Nanobody design against an actinomycete YdeI/OmpD-associated protein

The site on this bacteriocin-protection protein (YdeI or OmpD-associated family) poses a mixed chemical problem. Much of it is an N-terminal loop in which hydrophobic side chains lie next to polar and acidic ones, with a helix and strands nearby. A binder has to cover the greasy surface without stranding polar groups or backbone amides. All structures and binding calls here come from computation, and none was measured.

Target sequence: MTDNALLLADAAAWRAWLAEHHETARDVWLMIAKKNGNATTVTIDEALDEALCHGWIDSHRRAFDGDYYLQRYSPRTRRSPWSSINVAKAEALTAAGRMRPAGRAAIETAKTTGRWPA

Starting nanobody, numbered sequentially along the chain: EVQLVESGGGLVQPGGSLRLSCAASGFTFSDYGMAWFRQAPGKEREGVSGILTLIGRTYYADSVKGRFTISSDNAKNTVYLQMNSLRPEDTAVYYCARTPPGYVSPLDESRIDYWGKGTLVTVSS

Computed backbone of the complex, before any changes:
Amino acid sequence: MTDNALLLADAAAWRAWLAEHHETARDVWLMIAKKNGNATTVTIDEALDEALCHGWIDSHRRAFDGDYYLQRYSPRTRRSPWSSINVAKAEALTAAGRMRPAGRAAIETAKTTGRWPA
Amino acid sequence: EVQLVESGGGLVQPGGSLRLSCAASGFTFSDYGMAWFRQAPGKEREGVSGILTLIGRTYYADSVKGRFTISSDNAKNTVYLQMNSLRPEDTAVYYCARTPPGYVSPLDESRIDYWGKGTLVTVSS
């Protein structure tokens, strides 16, 4: 688990990692700075946006220390849930031209398997 | 072109101190972890100390804890290793090393993607 953690400065670094690894990695844990004013990492909101663009999703969160927590990301499967919040984010990202082919494929899979909320 | 240039090695008596520097260029320093490794004659290279430059988190081999201190000056793209209470068994070539972007285990030798040329430290009477 700690062998699978990343410390990334910003959204661009996370986007680059996803672009290279989203098809081959099983999961990864991001070290995310807590919102207590010491932000030195990609933010939790930025991390989810980029994950959605690449067909990935957040899941478990773990404590790390007083300044950071670990947030797990992994590829969506056909069984991955789509919350109304994530649907709205995905639609906004699509409208903004940010959705990548893998993200579009995950949305299509959700629609064809009945997991995309109406 | 990534460059890692070590300096500060030399001959020192047991109990003495040295400060090693590693000047880095050719990459965004805060995206990477940095480390010092060493190799004594006839021995395998081993991790000594590492730092996650973005957040300042440090790592030490058990054999050097309490005697060596790693630090970085991100404005100068430089990593330092302050070596105190030196012993003859610290004699080695010391190498500056860089991790891949984002990795949080800087002493994992199998992951190191760039090595400096090394600087010799000799601890002898």

In the starting model, the binder's CDR2 residues L52, L54 and I55 gathered around target L7, with L54 also reaching A9 and I55 reaching Y68. Binder R57 lay against target F64 and formed a salt bridge with D65. In CDR3, G102 made a backbone hydrogen bond with target L7, and V104 rested on A5, L6 and L7. This design was the first running best.

Variant V104L, scored against the target, showed a predicted loss in affinity. Valine had touched three consecutive residues of the target loop, whereas the leucine variant could not be placed reliably. Leucine is also hydrophobic, but it is longer and branches farther from the backbone, which may suit this spot less well.

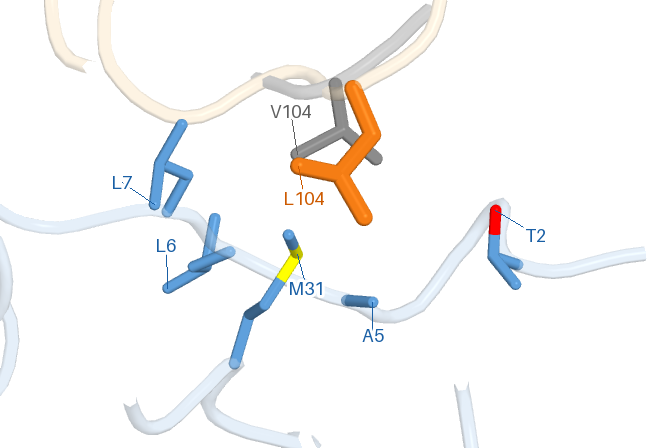
V104L beside target A5, L6, L7 and M31, with the old side chain gray, the new one orange and target residues blue. In every panel, a dashed line is a polar contact in that particular model; the text counts only contacts that most of the models share.

The combination of L52I, G102T and V104L was evaluated next, and the prediction was strongly unfavorable. All three original residues had contacted target L7, and no dependable binding mode emerged without them. The loss exceeded that of V104L alone, suggesting an added cost from L52I, G102T or both.

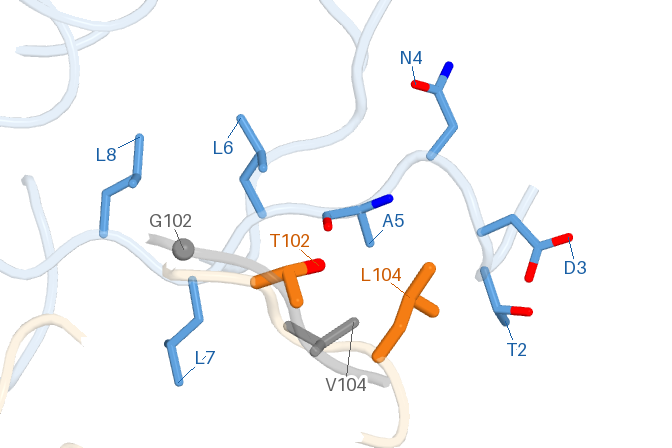
V104L and G102T near target A5, L6 and L7, with the variant laid onto the earlier design's pose.

The V104Y change was predicted to hurt binding badly. The model no longer settled on a complex, so the ring had no contacts to inspect. A bulky phenol was probably hard to accommodate where valine had lain close against target A5, L6 and L7.

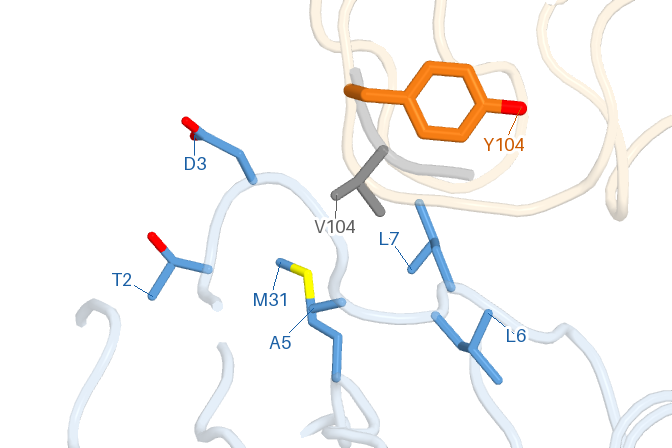
V104Y with target A5, L6, L7 and M31.

The I55F variant was dropped, as it was expected to bind the target worse. Isoleucine had spanned target L7 and Y68. Phenylalanine might in principle pair with that tyrosine, but its placement was uncertain, and a flat, rigid ring may fit between the two less well than a branched aliphatic chain.

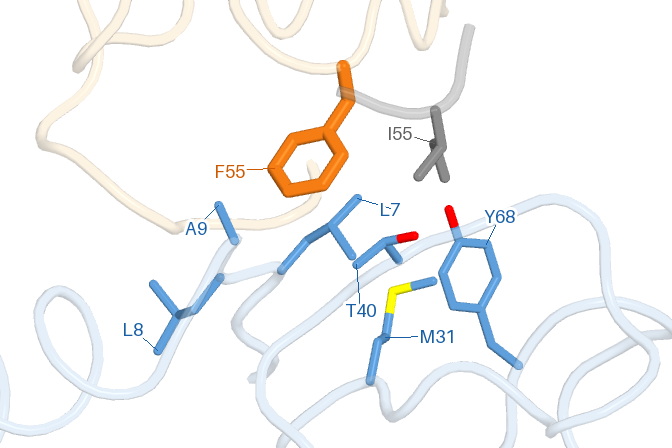
I55F with target L7, A9 and Y68.

The P106V variant was a better predicted binder than the running best and replaced it. Neither proline nor valine held a consistent contact with the target, and the gains appeared in neighboring binder residues. Y103 now lay against target L6, V104 made a backbone hydrogen bond with A5, and S105 hydrogen-bonded to the backbone of T2. Removing proline's ring constraint plausibly let CDR3 align more closely with the target loop.

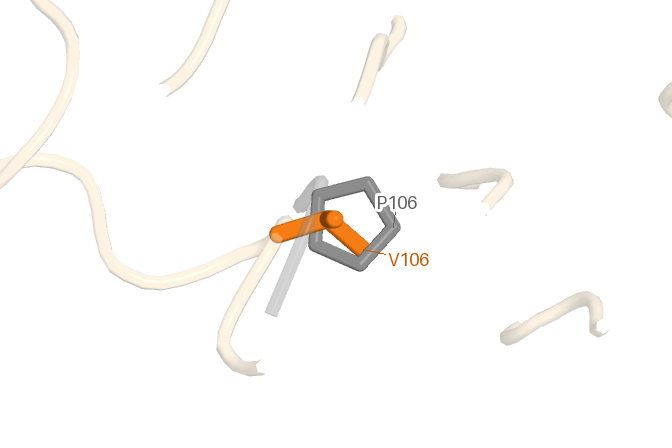
P106V, with no target residue close enough to be drawn.

The Y103R variant, set against this new running best, was a far weaker binder in the prediction. Tyrosine had covered target L6 and hydrogen-bonded to W17, and with arginine no trustworthy pose was found. Arginine can donate hydrogen bonds, but a flexible, charged chain is probably a poor replacement for a ring beside leucine and tryptophan.

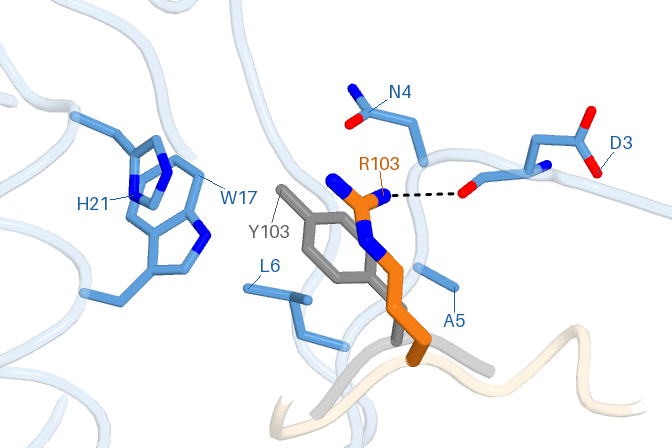
Y103R with target N4, L6 and W17.

Variant L52G brought a large computed loss in affinity. Leucine had formed part of the hydrophobic cluster around target L7, and the glycine variant did not dock convincingly. Deleting the side chain likely left a gap in that cluster and may also have loosened CDR2.

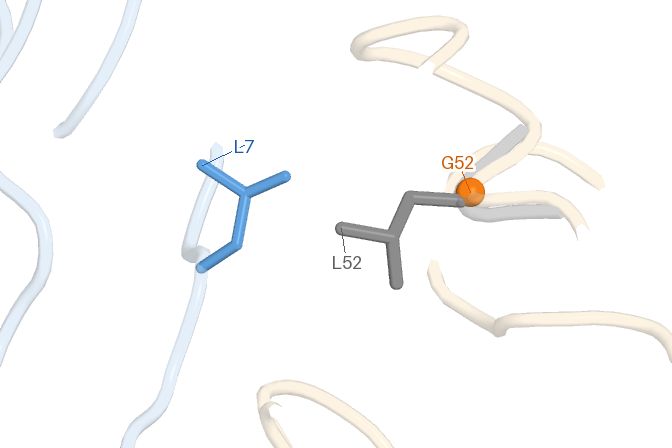
L52G near target L7, with the variant laid onto the earlier design's pose.

G102M, V104K and D113A were evaluated together, and the predicted effect on binding was about neutral. The binder, however, shifted its pose. M102 lay on target N4 and L6, in place of glycine's backbone bond to L7. K104 left valine's contacts with A5, L6 and L7 for D3 and N4, forming a salt bridge with D3 and a backbone hydrogen bond to N4. Position 113 had no lasting contact before or after.

Elsewhere, binder P101 reached target L6 and binder D31 reached A13, though D31 also came near the like charge of target D10. CDR2 lost the packing of L52 on L7, I55 on Y68 and R57 on F64. Larger residues at 102 and 104 were thus tolerated in a different arrangement, whose gains and losses apparently balanced. The P106V design remained the running best.

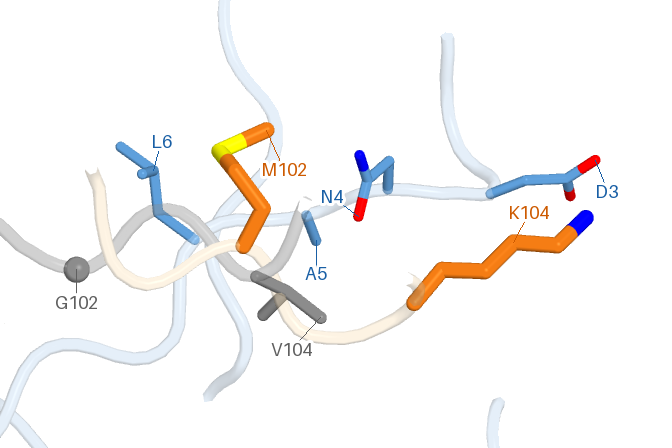
V104K and G102M with target D3, N4, A5 and L6, with the old binder laid onto the new pose.

The L54D change was expected to weaken binding sharply. Leucine had rested on target L7 and A9, while aspartate left the complex poorly defined. Neither target side chain can compensate a carboxylate for the water it sheds, which likely explains the penalty.

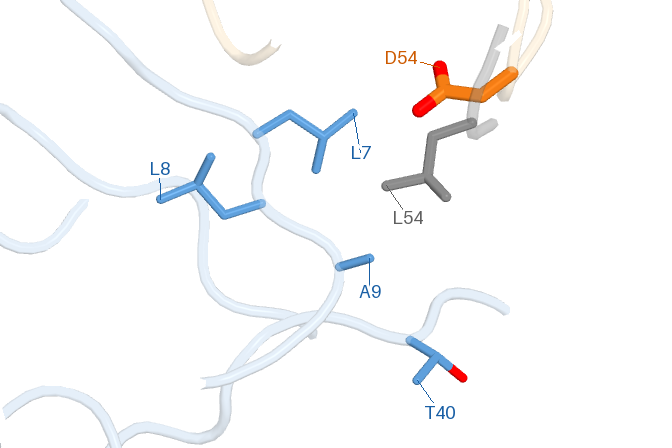
L54D with target L7, L8 and A9.

The L52F variant was set aside, with much worse modelled binding. Leucine's contact with target L7 gave way to no credible pose. Since glycine had also fared badly here, the position seems to need a particular size and shape as well as hydrophobicity.

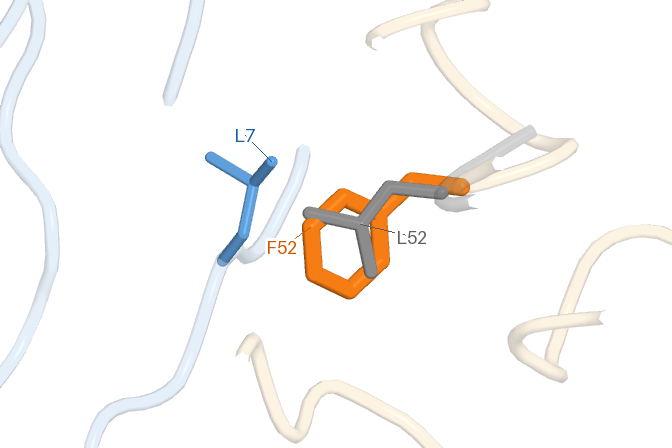
L52F beside target L7.

The variant combining L52G, G102Y and S105T was a far worse predicted binder than the running best. The original residues had supplied packing and a backbone bond at target L7, plus serine's hydrogen bonds to T2 and D3. The variant could not be positioned with confidence. L52G alone had already caused a large loss, so little can be inferred about the other two substitutions.

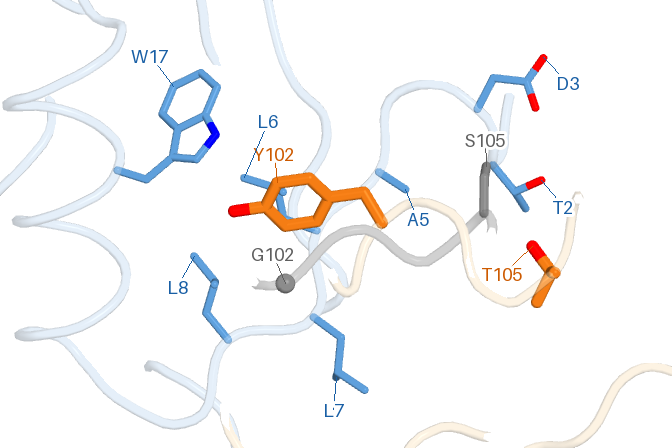
G102Y and S105T near target T2, D3, L6 and L7, with the variant laid onto the earlier design's pose.

V104L, now made on the P106V background, was a weaker computed binder than the running best. This time the pose was interpretable. Leucine kept target A5 and L7 and reached M31, but it lost L6 and the backbone hydrogen bond to A5. Binder S105 also lost its bond to the backbone of D3. The longer side chain seems to have gained reach at the expense of close pairing between the two loops.

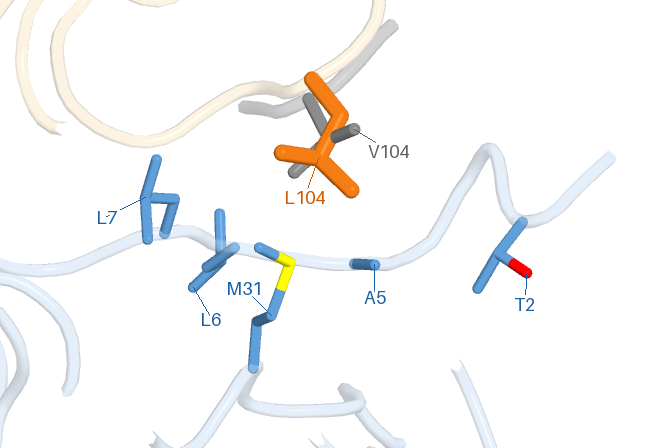
V104L with target T2, A5, L6, L7 and M31.

The variant carrying P100S, P101F and I112Y showed a predicted gain in affinity, and all three substitutions were carried forward. P101 had only grazed target L6, whereas F101 lay against L8 and the helix residues A13 and W17. Positions 100 and 112 made no persistent target contact in either form, and binder S105 lost its bonds to the backbone of T2 and D3. An aromatic ring suits that hydrophobic patch and is the most visible explanation, but it was never tested alone, and the other substitutions may have helped by reshaping CDR3.

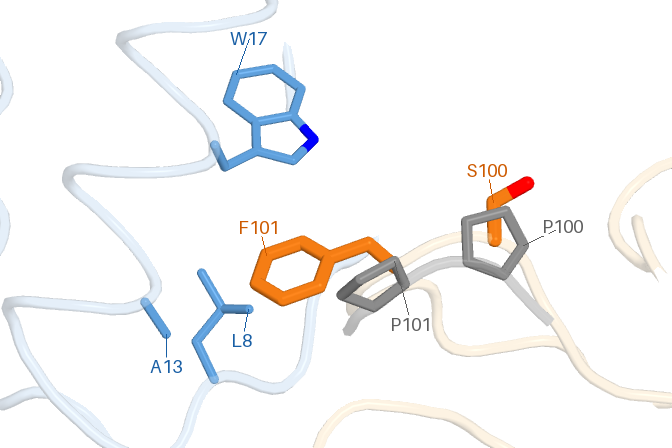
P101F and P100S with target L8, A13 and W17.

D108S was evaluated on that design, and the prediction was strongly favorable, making it the running best. Binder D108 had sat close to target D3, pairing two negative charges, while serine only brushed D3. Relief of that repulsion probably let the interface resettle. Binder L52 gained packing on target M31, Y103 on W17 and V106 on D3, although F101 let go of L8 and V104 of L6 and L7.

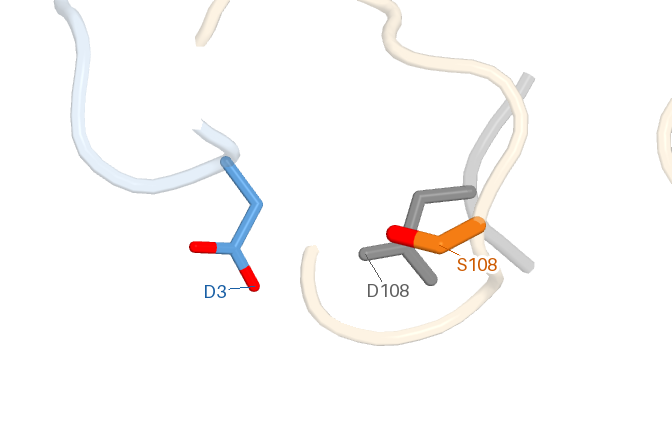
D108S beside target D3.

The combined F101W, Y103L and R111M change was predicted to hurt binding severely, and no reliable complex was obtained. F101 had covered target A13 and W17. Y103 had lain on N4, L6 and W17, hydrogen-bonding to the tryptophan, and R111 had hydrogen-bonded to N4 and the backbone of D3. Tryptophan adds bulk, leucine lacks the ring and hydroxyl, and methionine lacks arginine's charge and hydrogen-bond donors. Any of these could have contributed.

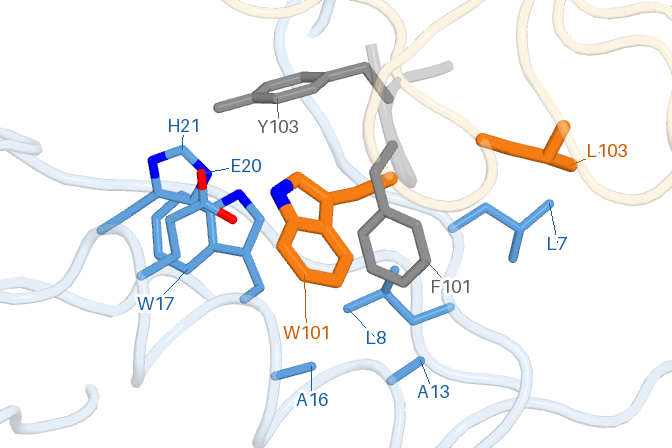
F101W and Y103L with target L8, A13 and W17.

The best design overall carried P100S, P101F, P106V, D108S and I112Y. It was predicted to bind far better than the start, with a confidently modelled interface.

Final sequence: EVQLVESGGGLVQPGGSLRLSCAASGFTFSDYGMAWFRQAPGKEREGVSGILTLIGRTYYADSVKGRFTISSDNAKNTVYLQMNSLRPEDTAVYYCARTSFGYVSVLSESRYDYWGKGTLVTVSS

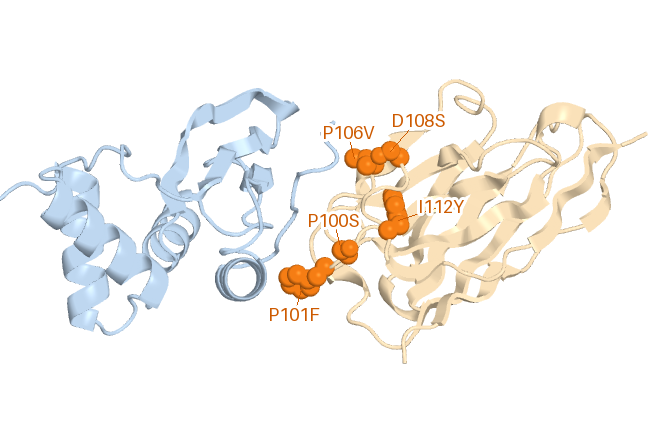
The final complex, with the target pale blue, the binder pale orange and side chains that differ from the start as orange spheres.

For this target, the predictions favor medium-sized aliphatic side chains around its L7: leucine at binder positions 52 and 54 and isoleucine at 55, which also reach target M31, A9 and Y68. They favor close backbone pairing with target L7 and A5, supplied by binder G102 and a compact V104. Beside target W17, the best model used aromatic rings at 101 and 103, with Y103 adding a hydrogen bond. Valine was preferred to proline at 106 and ultimately contacted target M1 and D3.

The acidic edges were met by neutral or positive partners: binder S108, S110 and R111 near target D3, and binder R57 against D65 and D67, though of these only S108 was tested alone. The predictions argue against a carboxylate at 54 or 108, a ring at 52 or 55, glycine at 52, arginine at 103, and leucine or tyrosine at 104.